The binder, a nanobody, covered a surface of a bacterial winged helix-turn-helix domain-containing protein that ran from the N-terminal strand, across a patch rich in aromatic residues, to a helix and loop carrying several charges. All structures and binding effects here were computed, and none has been tested by experiment.

Target sequence: MYLDYNNRIAFHKNRKINLTVKEFDILFFLASYPGQVFTHRQIYETVWGKEYFCDEGNVTAHIGHIRKKIELDPRNPVFIQTVRGIGYKFAKK

Starting nanobody: QVQLQESGGGLVQPGGSLRLSCAASGRTISTDDVSWFRQAPGKEREFVAVARRGGGKAFYADSVQGRFTVSRDDAKNTVYLQMNSLKPEDTAVYYCAIPGRRLSVGESPYWGQGTQVTVSA

Backbone model:
Amino acid sequence: MYLDYNNRIAFHKNRKINLTVKEFDILFFLASYPGQVFTHRQIYETVWGKEYFCDEGNVTAHIGHIRKKIELDPRNPVFIQTVRGIGYKFAKK
Amino acid sequence: QVQLQESGGGLVQPGGSLRLSCAASGRTISTDDVSWFRQAPGKEREFVAVARRGGGKAFYADSVQGRFTVSRDDAKNTVYLQMNSLKPEDTAVYYCAIPGRRLSVGESPYWGQGTQVTVSA
């Protein structure tokens, strides 16, 4: 998988992945720190740039949409992994 | 090439203060979010804080909220972590990091070498 921040381009297996603004920003943020666990709050605040409210479903919904676009099987993700009870991480090499 | 150098670590008593610096070279970081992480012996690296680009609101891990403050001096290409009311559990190597602009699977951000902070009586 290849991500280009300035051009907002995402590729996987020689195919361009069409992401919304927030989907790209979340994916790029997580992929910047492979293996690092981030909570819903940390993802929201970093990507939206504003204080986290009662909006846990917003991050979860975006993760689901990203998985449908980048994972071979969104029910068994290999790139964006759930860390149960904590948040999400991007897989290490 | 891009290099990050942390400094300001040391030995301090509980309740004390330290100020860490992250100086960057090879890249102007005024348009980057700069993050602080820490890793205690035998533990996973954890997020501490982010100094957001453009003077944006900073965000902190729950464990340091209210005790640590990030700031930026873009003219010096430097980010700071002010650590107050230090506790023994803050003992760790502290790293600053900035993301790359182009990523592939398994590509890491740019990391500094780390600076040791030890909080003990």

Numbering is sequential along each chain and follows no antibody scheme. In the starting model, the binder's CDR3 paired backbone to backbone with target Met1, Leu3 and Tyr5. Its framework covered target Tyr33, Gln36 and Phe38, while CDR2 reached the target loop from Gly49 to Glu51. Each round made substitutions in the parent, the best binder up to that point.

## Round 1

D33T + S108P + P109R sent computed binding sharply down. Binder Pro109 had rested against target Ser32 and Tyr33, while the other replaced residues made only glancing contact. Arginine may have been too bulky there, or the new proline may have bent CDR3, but the variant had no reliable bound model to show which.

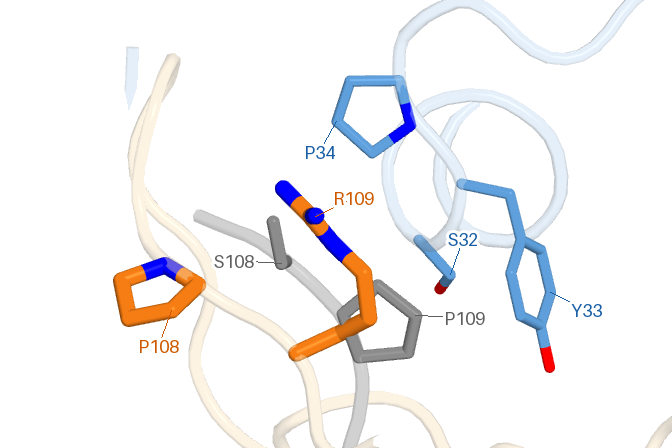
P109R and S108P near target Ser32, Tyr33 and Pro34, with old side chains in gray, new ones in orange and target residues in blue. Each close-up shows one of several predicted models, with close polar atoms joined by dashes; the text follows the consensus of the predictions, so the two can differ.

## Round 2

With F59I + R101D + R102L, computed binding went down. Binder position 101 lost its backbone bond to target Tyr5, and position 102 its salt bridge to target Asp4. The new Leu102 took up contact with target Leu3 at the expense of binder Leu103, suggesting that the loop had slipped along the strand. Binder Ile59 also fell short of target Gly49 and Lys50.

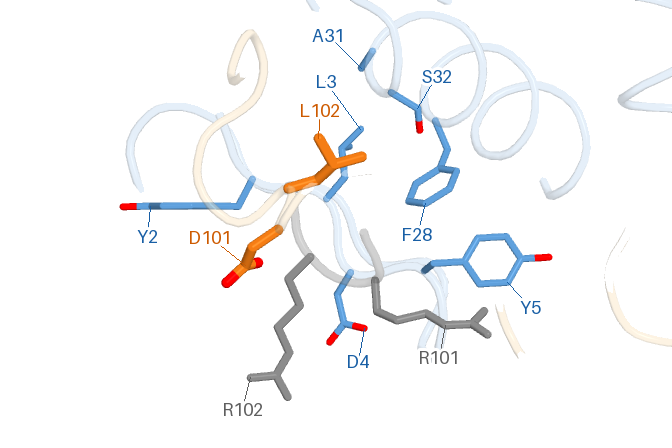
R102L and R101D beside target Tyr2 through Tyr5, Phe28 and Ser32.

## Round 3

F59R + L103F + V105M lowered computed binding. Binder Val105 had lain against target Met1 and Phe79 and bonded to the Met1 backbone, whereas methionine held no lasting contact. Binder Phe103 traded target Phe28 and Ser32 for Phe90. A new hydrogen bond from binder Arg59 to the backbone of target Gly49 apparently did not compensate.

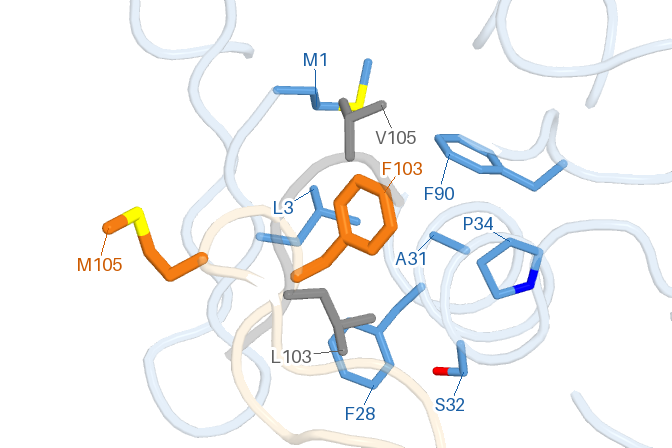
L103F and V105M among target Met1, Leu3, Phe28, Ala31 and Phe90.

## Round 4

Computed binding fell steeply with R53W + A97M + L103V, and the variant could not be placed reliably on the target. In the parent, Arg53 had hydrogen-bonded to target Tyr5, and Leu103 had nestled among target Leu3, Phe28, Ala31 and Ser32. Valine may have filled that space poorly, though added bulk at the other positions could also have mattered.

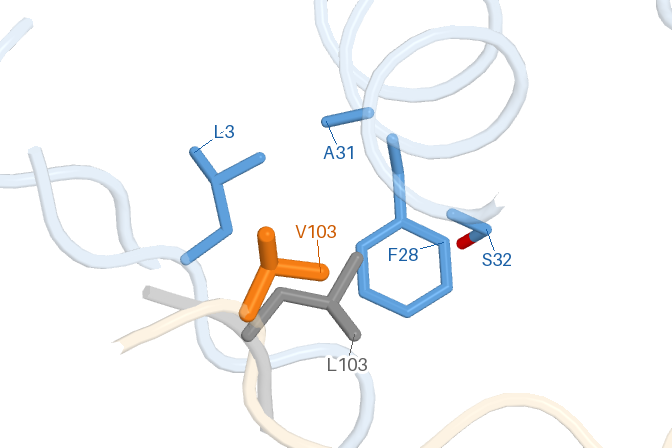
L103V with target Leu3, Phe28, Ala31 and Ser32.

## Round 5

L103S + G106F + E107W brought a large drop in computed binding, with no dependable bound model. Serine put a small polar group into the largely nonpolar seat of binder Leu103. Binder Gly106 and Glu107 had only grazed target Pro34 and Lys93, and large rings there may have distorted the loop.

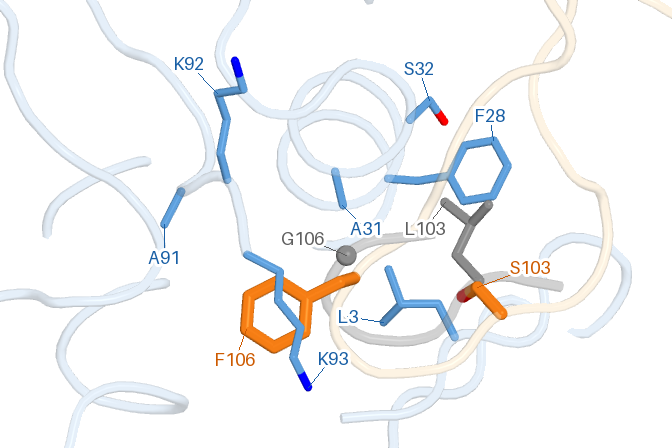
L103S and G106F near target Leu3, Phe28 and Ala91 through Lys93.

## Round 6

After P99S + V105L + P109L, computed binding was far lower. Binder Pro99 had leaned on target Phe28, Val105 on target Met1 and Phe79, and Pro109 on target Ser32 and Tyr33. The leucines may have crowded their sites, but the modelled complex was too uncertain to single out a cause.

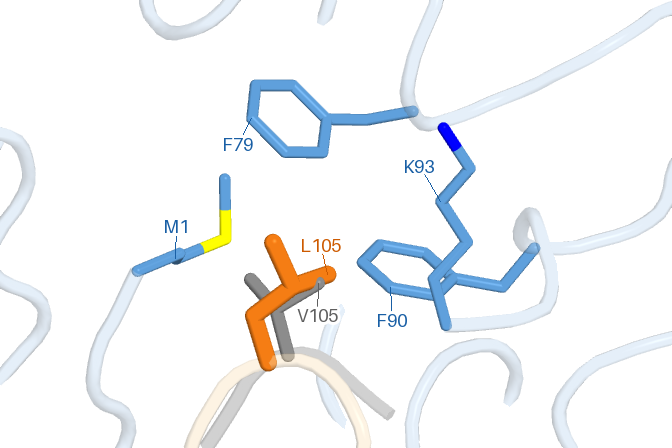
V105L with target Met1, Phe79, Phe90 and Lys93.

## Round 7

D33N + G100A raised computed binding, and both substitutions were carried forward. As before, binder position 33 only brushed target Thr46, and position 100 target Phe28. Binder Arg52, however, gained a hydrogen bond to the Thr46 backbone. Removing a nearby negative charge may have freed that arginine, or alanine may have steadied CDR3.

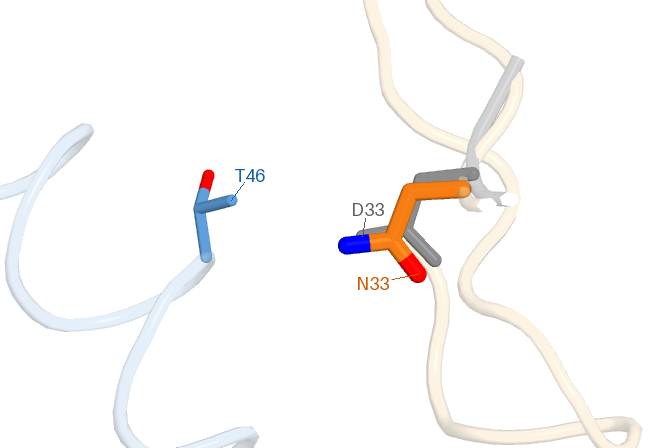
D33N beside target Thr46.

## Round 8

N33A + F59M + S104F took computed binding down from the new parent. Binder Phe59 had spanned target Glu45 and Gly49 through Glu51, but methionine left that loop and lay on target Gln42 and Glu45. Binder Phe104 gained contact with target Tyr2, a gain perhaps outweighed as the framework's Phe37 lost target Phe38 and its Arg45 lost hydrogen bonds to target Gln36.

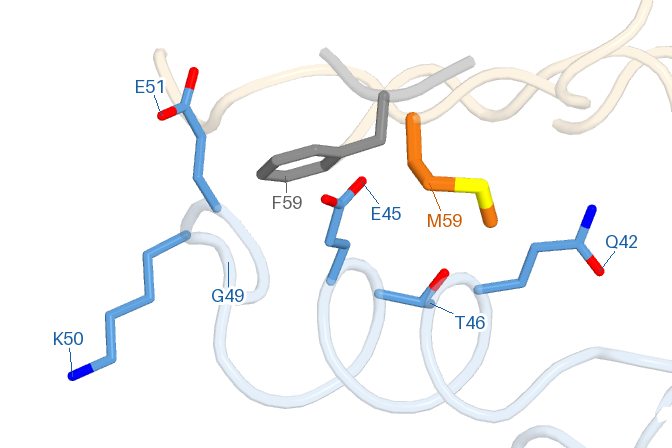
F59M with target Gln42, Glu45 and Gly49 through Glu51.

## Round 9

Computed binding went far down with V50H + K57R. Binder His50 pressed more fully against target Thr46 than valine had, while Arg57 touched target Lys50 and Glu51 without the parent's salt bridge to Glu51. Binder Phe37 again lost target Phe38, and Arg45 its bonds to target Gln36, suggesting that the larger residues had shifted the nanobody.

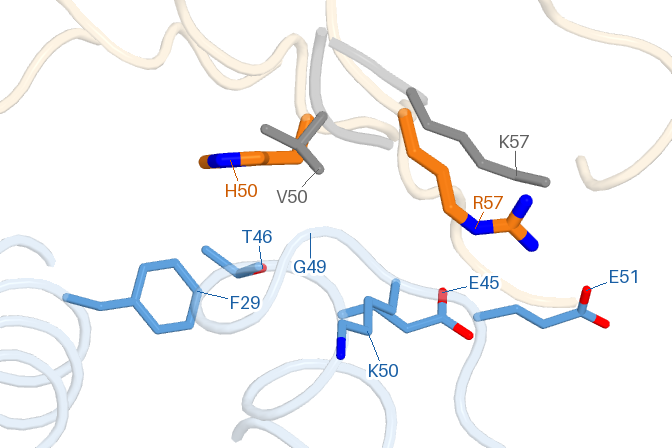
K57R and V50H near target Thr46, Lys50 and Glu51.

## Round 10

With P99A + S104Y + P109A, computed binding went up, and this variant became the parent. Binder Ala109 stayed against target Tyr33 and added a backbone hydrogen bond to target Ser32, plausibly because alanine has the amide hydrogen that proline lacks. Binder Tyr104 lay on target Tyr2, which serine had scarcely reached, and Ala99 kept contact with target Phe28. Binder Leu103 drew away from target Phe28 and Ser32. The gain could not be assigned to any single substitution.

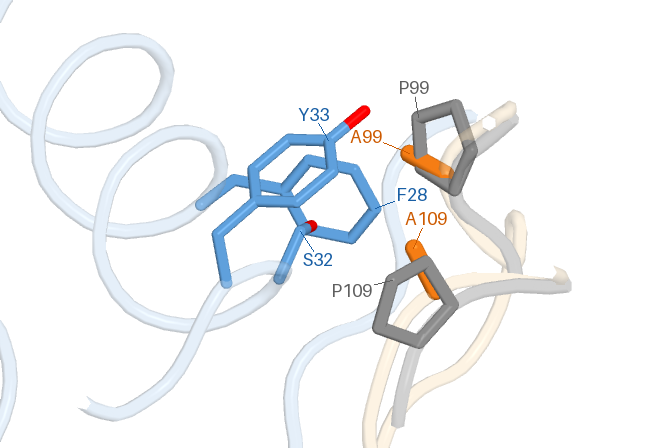
P109A and P99A with target Phe28, Ser32 and Tyr33.

## Round 11

K57N + L103V + V105T reduced computed binding. Neutral Asn57 cost the binder its salt bridge to target Glu51. The substituted CDR3 residues kept their backbone bonds, but Val103 no longer packed against target Leu3, and polar Thr105 exchanged packing with target Met1, Phe79 and Phe90 for contact with target Lys93 and another hydrogen bond to Met1. Backbone pairing alone seemed insufficient.

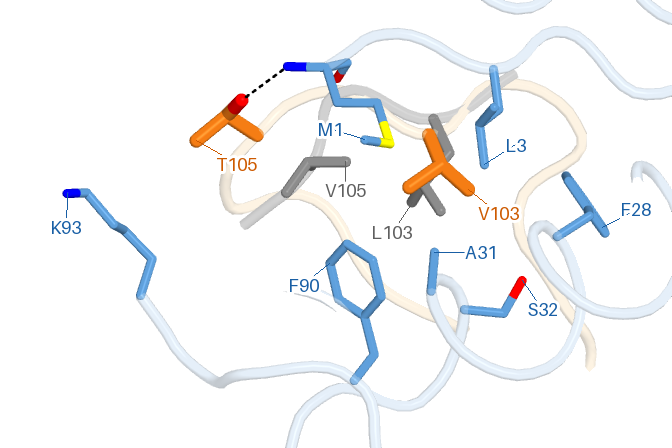
L103V and V105T among target Met1, Leu3, Phe28, Phe90 and Lys93.

## Round 12

I98R + S108R cut computed binding heavily. Binder position 98 still only skimmed target Tyr33, while Arg108 made fuller contact with target Pro34 than serine had, and binder Ala97 lost Tyr33. These modest changes did not explain so large a fall, though extra positive charge in an arginine-bearing loop may have contributed.

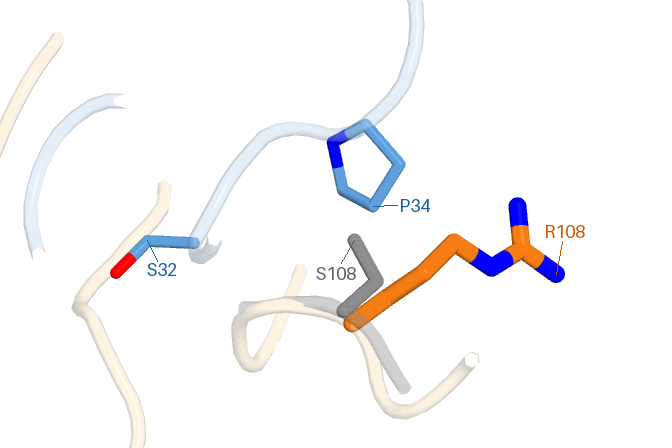
S108R beside target Ser32 and Pro34.

## Round 13

For K57E + A100V + Y104F, computed binding dropped sharply. Binder Glu57 replaced the salt bridge to target Glu51 with a like charge, a plausible source of repulsion, and binder Arg52 lost target Gly49. The CDR3 contacts changed little: Phe104 lay on target Tyr2 as tyrosine had, and Val100 remained at the edge of target Phe28.

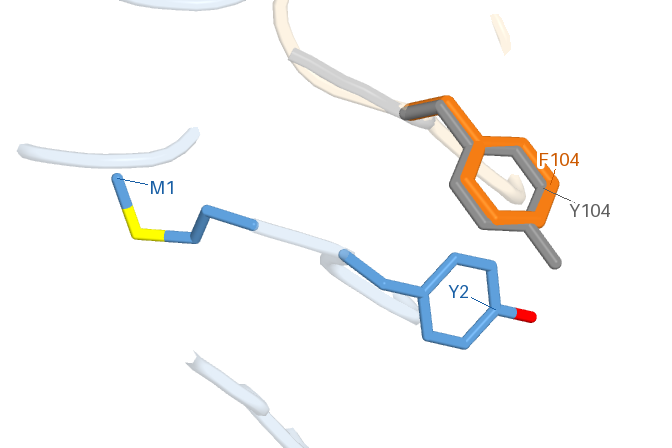
Y104F with target Met1 and Tyr2.

## Round 14

R52W + R101N + R102K drove computed binding far down and left no trustworthy bound model. Binder Arg52 had bonded to the backbone of target Thr46, Arg101 had paired with target Tyr5, and Arg102 had lain on target Tyr2 while bridging to Asp4. Lysine kept the charge but lacked arginine's flat guanidinium group; which loss mattered was unresolved.

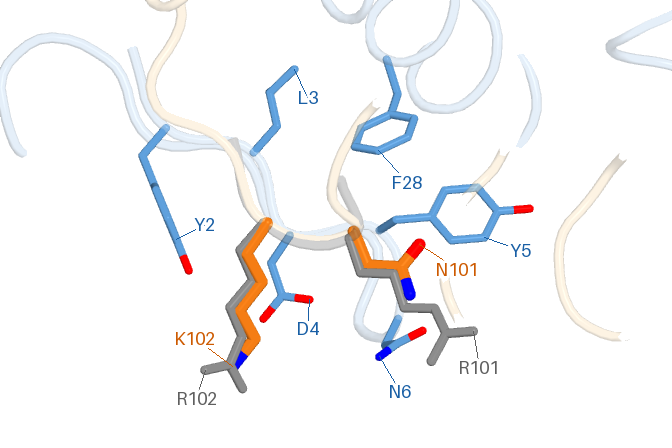
R101N and R102K along target Tyr2 through Asn6.

## Round 15

Computed binding declined with R52E + R53I. Binder Glu52 lost the bond to target Thr46 and brought a negative charge near target Glu45, probably an unfavorable pairing. Binder Ile53 gave up arginine's hydrogen bond to target Tyr5, and the salt bridge from binder Lys57 to target Glu51 also disappeared.

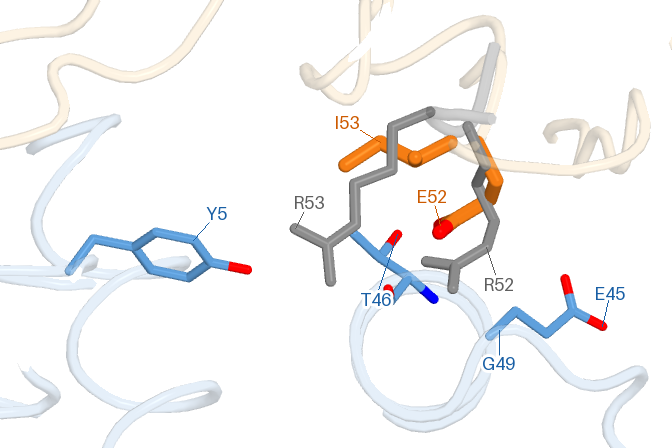
R52E and R53I near target Tyr5, Glu45, Thr46 and Gly49.

## Round 16

T31N + R53G + I98V moved computed binding up, and all were kept. Binder Arg53 had bonded to target Tyr5 but also sat near the positive target Arg8, so glycine, which made no lasting contact, may have relieved repulsion. Tryptophan and isoleucine had removed that charge too, but their bulk or accompanying substitutions could have masked a benefit. Binder position 31 stayed off the target, and position 98 still grazed target Tyr33.

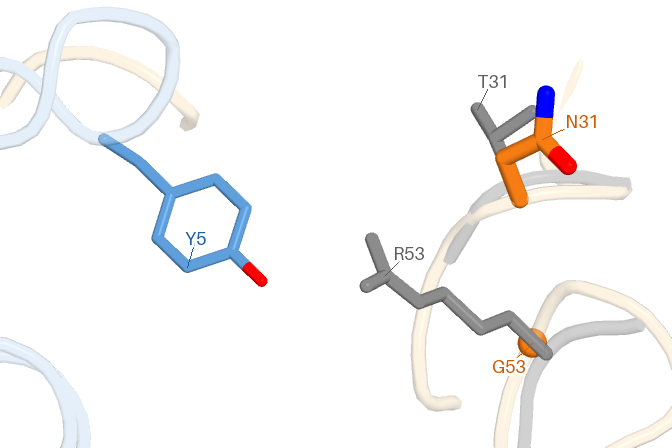
R53G and T31N with target Tyr5.

## Round 17

Under N33Q + K57Y + V98L, computed binding fell a long way. Binder Tyr57 rested on target Gly49 and Lys50 but could not form lysine's salt bridge to target Glu51. The other substituted positions stayed peripheral, although binder Ala97 lost target Tyr33 and Ala99 lost target Phe28, hinting at a shift in the base of CDR3.

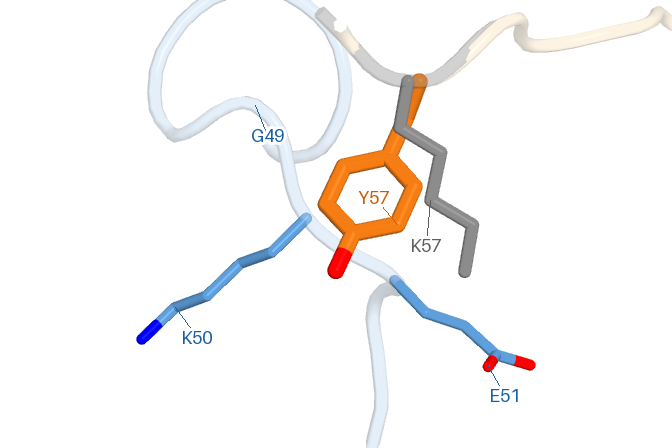
K57Y beside target Gly49, Lys50 and Glu51.

## Final design

The best design came from round 16 and carried T31N + D33N + R53G + I98V + P99A + G100A + S104Y + P109A. Its computed binding was far above that of the starting nanobody, and its interface was modelled with confidence.

Final sequence: QVQLQESGGGLVQPGGSLRLSCAASGRTISNDNVSWFRQAPGKEREFVAVARGGGGKAFYADSVQGRFTVSRDDAKNTVYLQMNSLKPEDTAVYYCAVAARRLYVGESAYWGQGTQVTVSA

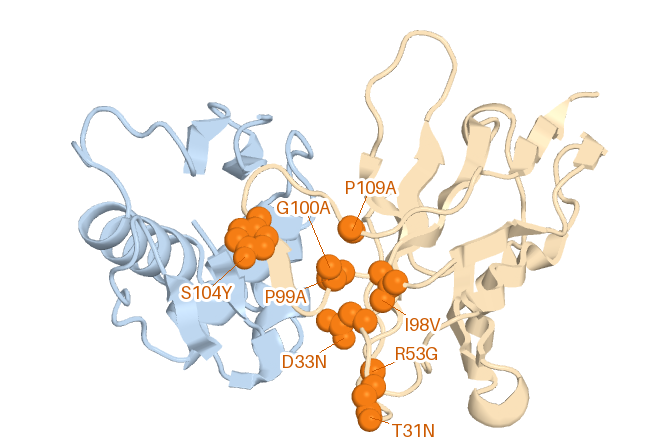
The whole final complex, with the target in pale blue, the binder in pale orange and side chains that differ from the start as orange spheres.

## What the predictions favored

The predictions favored a CDR3 paired with the target's N-terminal strand through the backbone of binder positions 101, 103 and 105. Along it, Arg102 matched target Asp4, Tyr104 covered target Tyr2, and aliphatic Leu103 and Val105 filled nonpolar sites. Small Ala99 and Ala109 suited target Phe28 and Tyr33, with Ala109 also bonding to target Ser32.

In CDR2, the models preferred positive Arg52 and Lys57 toward the target's Thr46 backbone and Glu51, aromatic Phe59 across the adjoining surface, and glycine at 53. In the framework, Phe37, Phe47 and Trp111 covered the target's aromatic patch, while Arg45 and Asp62 met target Gln36 and Arg41.

The changes to avoid, by these predictions, were replacing binder Leu103, Val105, Lys57 or Phe59, placing acids at 52 or 57, and adding arginines at 98, 108 or 109. Because substitutions always came in groups, each single-position preference remained an inference.